# Substitutions in a minibinder against a Streptomyces I36 peptidase inhibitor

The starting design was a 64-residue minibinder modelled against a Streptomyces protein of peptidase inhibitor family I36.

Target sequence: MKRRITAAVVSAAAAFVALLPTNAFAGAYSDCPSGGPCVEIYYNSYWGGSHTAFTSSVSNFASYTFLASGAGKGTSVKNNGASARLLDYPDGGSSNAAIFFNSGYGGACDFFYGHQEGSFTAAWRLGPTYNNNASFYFTKGGPPSGSNCATWR

Starting design: MKLLFLTFKPKNMPFAEADRIAKGAEAYLVEHLGEDGDPSDEVIEKIRKALAKKGVRFEAFFIN

This is the structural model for those sequences.
């Protein structure tokens, strides 16, 4: 309740979005609800502090807070992710993920490859998006062309 | 120096078990960081051997 009120006060709380934070496609959790695809973003390096797990692409982290117990809980995810993990345990496929410096999937990136056999790809400290991250997406493609991406296989 | 921590779970291993193993490896790494905040090759090899006994393939890559 409190987090929703805060998000609505930021504004774009268009009442016409009658679908509340129960919007399953938004997909933000304190831990990955399943083996993937899911990206966990941590407040501190070495997977420390609070984290939030995402099961859907997020064009702007500003609307999300760190949900798990630990340092940084309740603060905005935007520009506060220090380390991350991609859980990629899909039946019959894999998903990659790209974490971006700017909202709207722009700027430098930290790119994570998923693997068909199932994997946990973990970066103990993000590269170009360390503490400067505003969006991420899931993709079946490679690193976005024209972006300065570090690659995490 | 940045290290990618990649753990491949066996196909028939339940997700929760694989998650515990991966998080255990991460915790061991954090407990045994070197003076510069990076784990040594010896620590990485200990993790690889321990995970191999559980049927979990572990790979570590250095990224510029």

The binder's first strand paired with the target through backbone hydrogen bonds to G118, F120 and A122. Its first helix lay across target Y46, W47, R85 and F120, and its second strand reached target E117. All structures and binding effects described here were predicted by computation, and none was measured. Each mutant carried one substitution and was compared with the template, the best design up to that point.

## 1. R to N at position 57

Binder R57, on the second strand, formed a salt bridge with target E117. The asparagine mutant ranked far lower and could not be placed reliably. Its short, neutral side chain probably could not replace the charge pair.

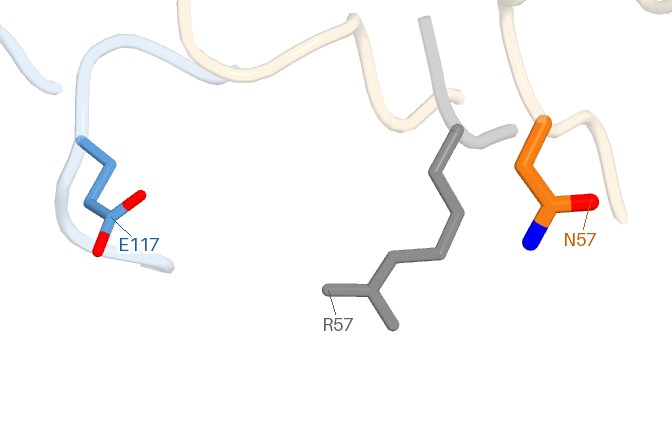
R57N beside target E117, with the old side chain gray, the new one orange and target residues blue. These views use one predicted model apiece and draw its polar contacts as dashes; a bond that most other predictions lack is treated as absent in the text.

## 2. F to S at position 8

On the first strand, binder F8 rested against target H115, E117 and S119. Serine ranked lower, with an uncertain pose, perhaps because it offered too little packing surface.

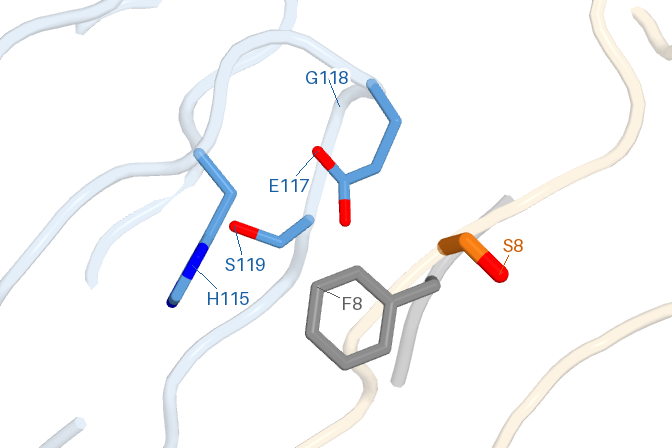
F8S, overlaid on the template's pose, near target H115, E117 and S119.

## 3. F to L at position 5

Binder F5, on the same strand, touched target W47 and A122 and shared a backbone hydrogen bond with A122. The leucine mutant ranked far higher and became the template. L5 kept that bond and the W47 contact. Elsewhere, binder K2 hydrogen-bonded to target T151's backbone, binder F15 reached target C32, and binder D19 approached the like-charged target E40. A smaller hydrophobic side chain may have let the binder settle better.

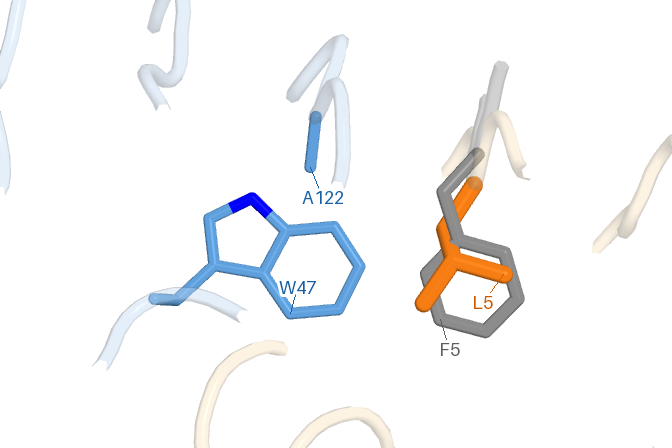
F5L with target W47 and A122.

## 4. E to F at position 26

Binder E26, on the first helix, lay against target W47 and formed a salt bridge with R85. Phenylalanine ranked much lower and gave no dependable pose, suggesting that hydrophobic bulk could not replace the carboxylate.

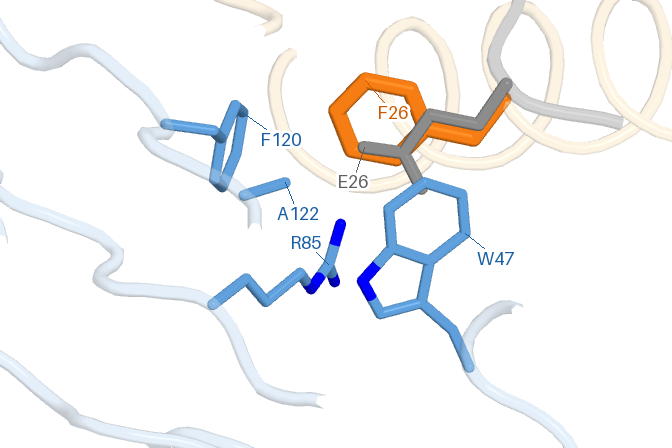
E26F near target W47 and R85.

## 5. D to N at position 19

The binder's helical D19 touched target F120 and formed a salt bridge with R85, but sat near acidic E40. With asparagine, the design ranked higher and became the template. N19 hydrogen-bonded to R85 and still touched F120, while binder A18 gained contact with target Y89. The neutral amide probably relieved repulsion while preserving a polar link.

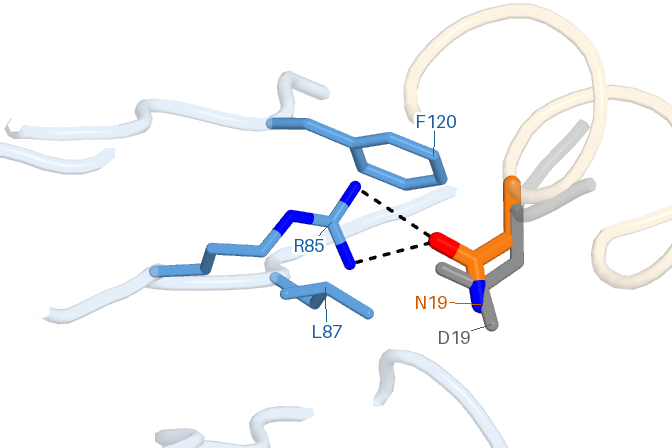
D19N beside target R85, L87 and F120.

## 6. K to N at position 23

One helical turn along, binder K23 formed salt bridges with target D31 and E40 while lying against the like-charged R85. The mutant ranked far lower, and its placement was unresolved. Attraction to the acids had apparently outweighed repulsion from the arginine.

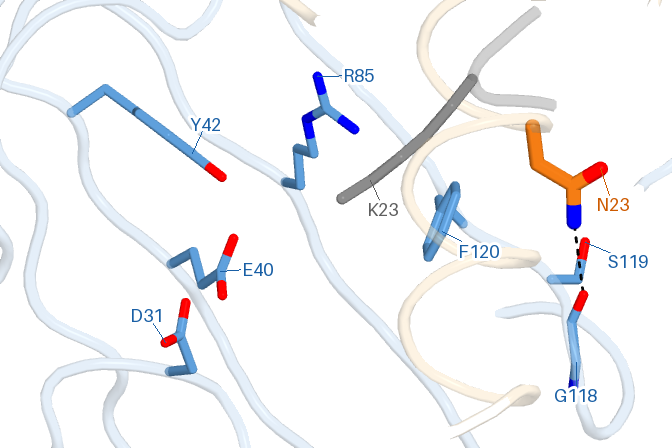
K23N among target D31, E40 and R85.

## 7. F to K at position 15

Binder F15, early in the helix, nestled against target S34, G35, L87 and F120. Lysine sent the design far lower in the ranking. No trustworthy pose emerged, plausibly because this largely nonpolar patch accommodated a charge poorly.

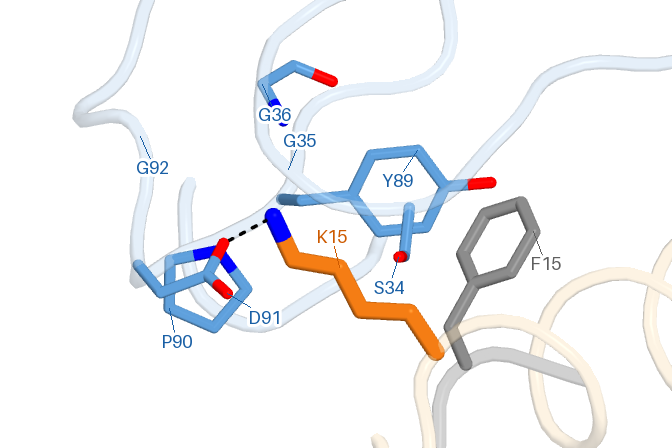
F15K near target S34, G35 and Y89.

## 8. L to Y at position 3

In the current template, the binder's first strand had shifted register along the target, and L3, in the preceding loop, touched target W152. Tyrosine ranked lower. Y3 instead contacted target Y46 and W124, making a backbone hydrogen bond with W124. The larger ring may have drawn this segment into a less favorable alignment.

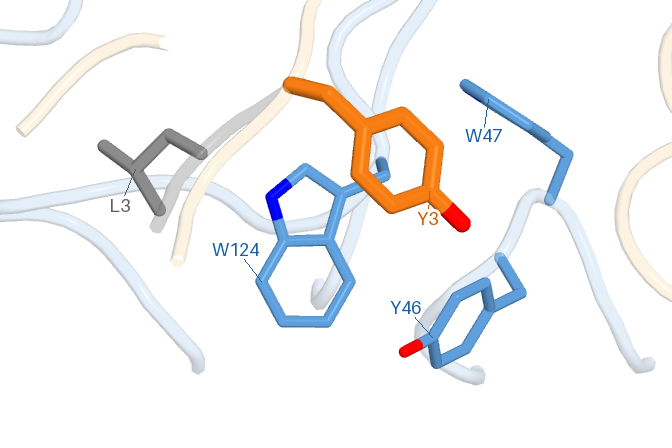
L3Y near target Y46, W47 and W124, with the template overlaid on the mutant's pose.

## 9. E to G at position 26

Binder E26 still touched target W47 and paired its charge with R85. The glycine mutant ranked far lower and lacked a reliable pose. As with phenylalanine, losing the salt bridge was a likely cause, and glycine may also have loosened the helix.

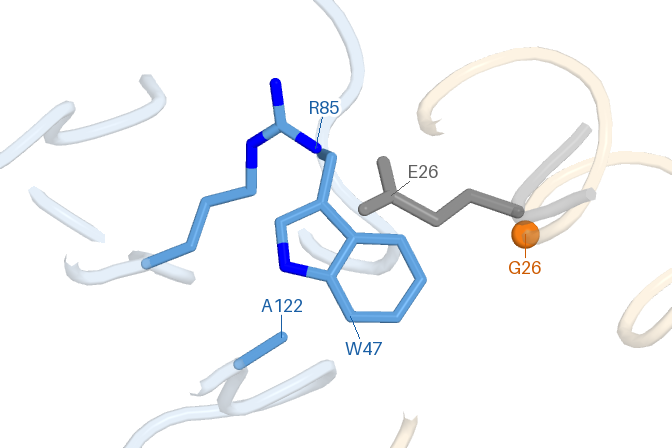
E26G with target W47, R85 and A122.

## 10. L to V at position 4

Binder L4, on the first strand, leaned on target W124 and shared a backbone hydrogen bond with it. Valine ranked lower. V4 touched target W152 instead, suggesting that the shorter side chain held the strand less well beside W124.

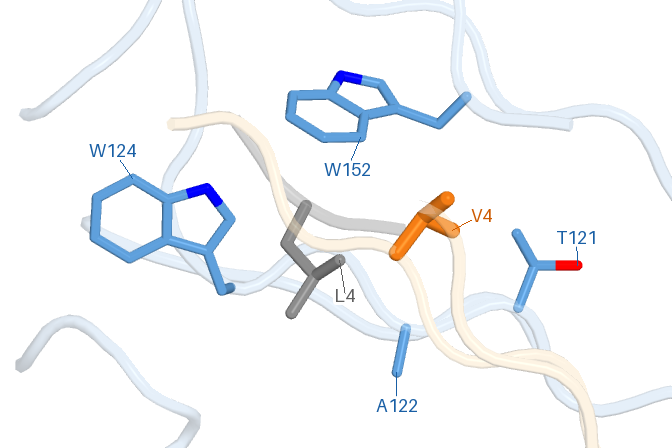
L4V with target W124 and W152.

## 11. V to I at position 30

Late in the helix, binder V30 contacted target Y46 and W47. The isoleucine mutant ranked far lower. I30 touched the same residues, so the contacts did not explain the drop.

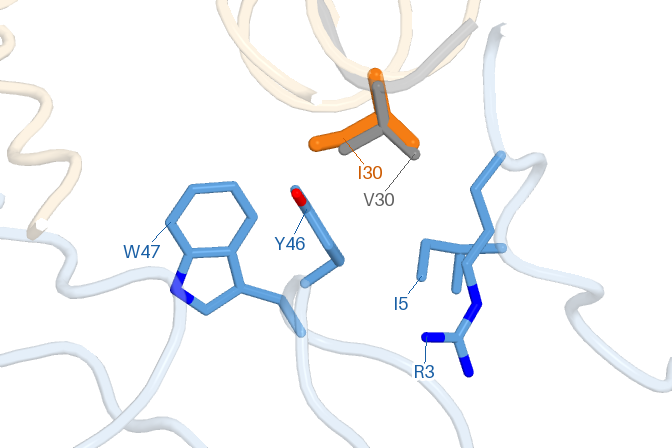
V30I beside target Y46 and W47.

## 12. V to Y at position 30

This substitution put an aromatic ring where binder V30 met target Y46 and W47. It ranked lower than the template. Y30 retained only Y46, and binder A18 lost target Y89, although binder K9 gained a backbone hydrogen bond with target G118. Lost packing may have contributed, but size alone could not explain why isoleucine had fared worse.

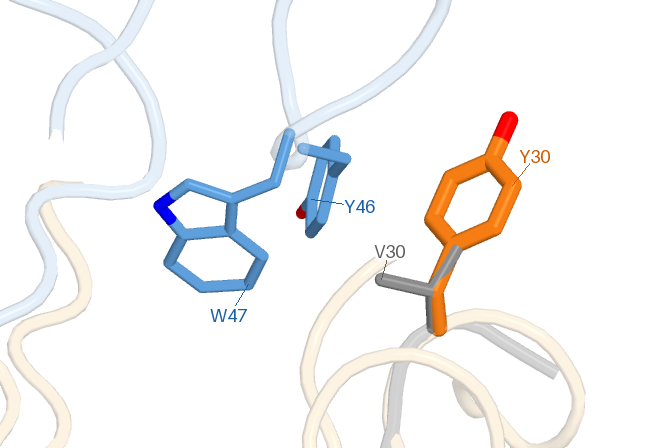
V30Y beside target Y46 and W47.

## 13. K to D at position 23

Aspartate reversed the charge of binder K23, the salt-bridge partner of target D31 and E40. The design ranked far lower, with no clear placement. Together with the asparagine mutant, this suggested a need for positive charge here.

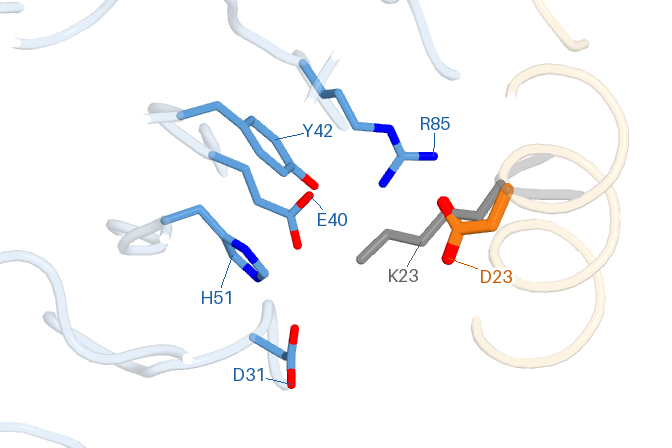
K23D, overlaid on the template's pose, among target D31, E40 and R85.

## 14. L to S at position 4

A small polar residue replaced binder L4, which adjoined and hydrogen-bonded to target W124. This mutant ranked far lower. S4 touched target W152 and hydrogen-bonded to the backbone of R153, against which binder F61 now rested. The order of leucine, valine and serine suggested that hydrophobic reach mattered more than these new contacts.

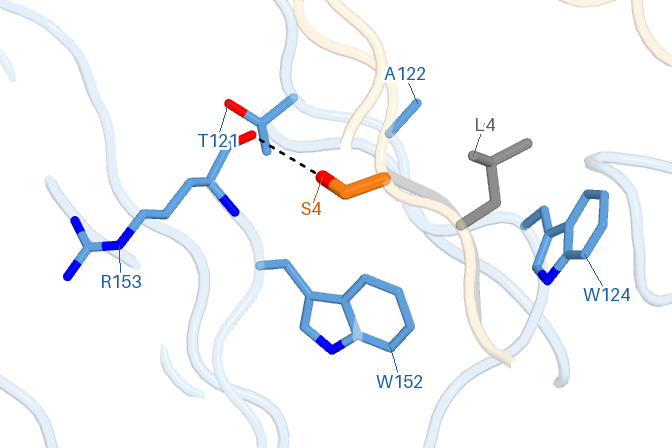
L4S with target W124, W152 and R153.

## 15. F to Q at position 15

Glutamine replaced the ring of binder F15 against target S34, G35, L87 and F120. The result ranked much lower, and its pose was uncertain. Since neutral glutamine and charged lysine both fared poorly, losing the hydrophobic ring was probably the common cause.

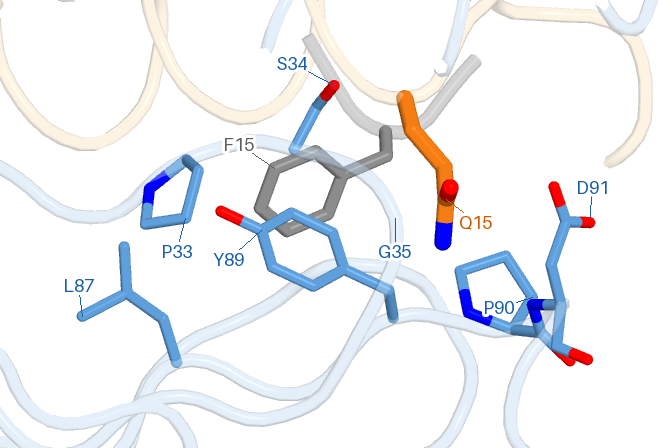
F15Q near target S34, G35, L87 and Y89.

## 16. T to Y at position 7

Binder T7, on the first strand, touched target T121. Tyrosine ranked far lower. Y7 lay against target F120 and made a backbone hydrogen bond with it. Binder L29 gained target Y46, but binder A18, E26 and V30 lost packing against target Y89, R85 and W47, respectively. Accommodating the ring may have disturbed the helix's seating.

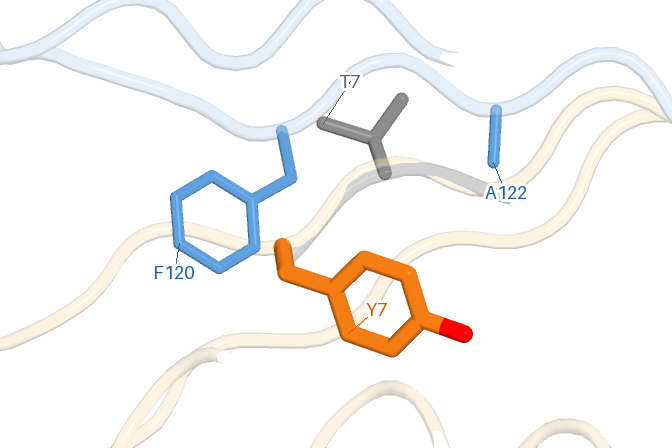
T7Y near target F120 and A122, with the template overlaid on the mutant's pose.

## 17. F to K at position 61

Binder F61, on the second strand, only grazed target R153. The lysine mutant ranked higher and was carried forward as the template. K61 likewise just brushed R153, while binder T7 gained contact with target H115. Lysine may have suited this peripheral site, but its own contacts offered no explanation.

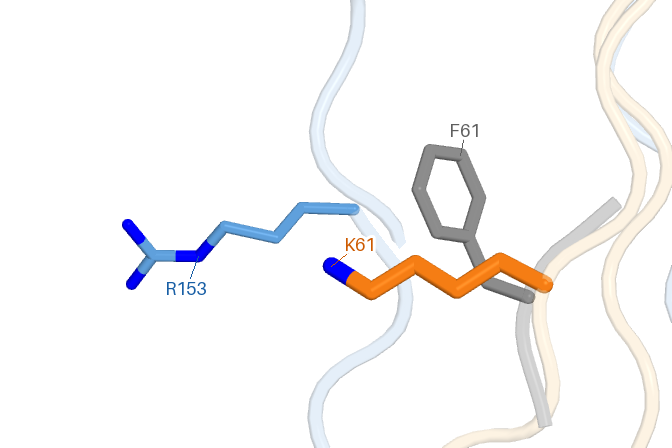
F61K beside target R153.

## 18. F to I at position 8

Binder F8 now rested on target F120 and shared a backbone hydrogen bond with it. Isoleucine ranked lower. I8 only skimmed target G118 and S119. Binder M1 lost target Y46 and W124, and binder K2 lost its hydrogen bond to W124, while binder G37 and K61 gained hydrogen bonds to target Y46 and R153, respectively. As serine had also suggested, the ring probably helped seat the strand.

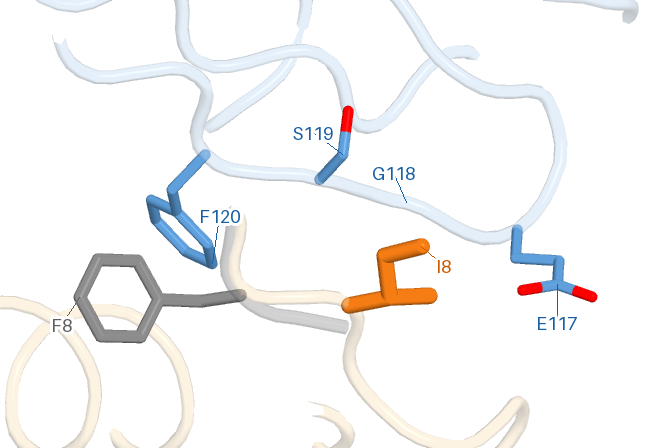
F8I with target G118, S119 and F120.

## 19. M to L at position 1

The binder's N-terminal M1 touched target Y46, W124 and R125. Leucine ranked about level, and the template was retained. L1 kept only R125, and binder L33 lost target W124, suggesting that the missing contacts contributed little.

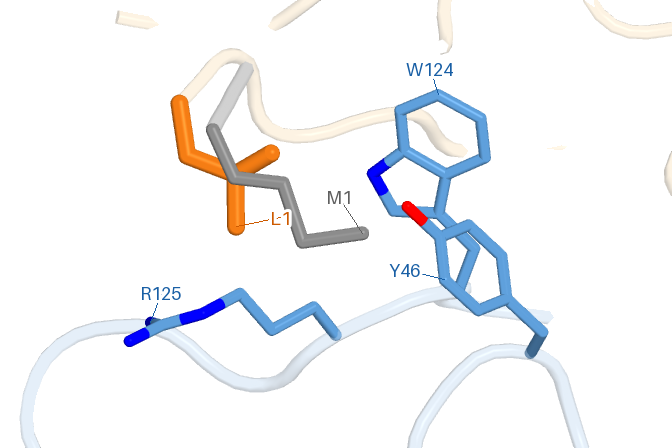
M1L near target Y46, W124 and R125.

## What the predictions favored

The best design combined F to L at position 5, D to N at position 19 and F to K at position 61. It ranked far higher than the start, with a confidently predicted interface.

Final design: MKLLLLTFKPKNMPFAEANRIAKGAEAYLVEHLGEDGDPSDEVIEKIRKALAKKGVRFEAKFIN

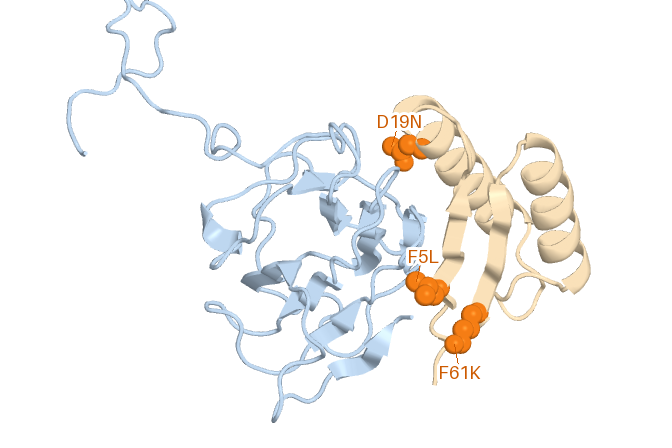
The final complex, with the target pale blue, the binder pale orange and side chains differing from the start as orange spheres.

The predictions favored a binder strand whose positions 4, 6 and 8 paired with the backbones of target W124, A122 and F120. Among the side chains compared, leucine did best at positions 3, 4 and 5, threonine at 7 and phenylalanine at 8. In the final register, binder L5 lay among target F112, A123 and W152.

On the helix, they favored a hydrophobic ring at 15 against target L87 and F120, and a neutral amide at 19 beside target R85. A positive charge at 23 suited target D31 and E40, a carboxylate at 26 suited target R85, and valine at 30 suited target Y46 and W47. On the second strand, arginine was preferred at 57, opposite target E117, and lysine over phenylalanine at 61.

The substitutions to avoid, by these predictions, were those that removed the charges at 23, 26 or 57, put polar residues at 4, 8 or 15, or added bulk at 3, 7 or 30.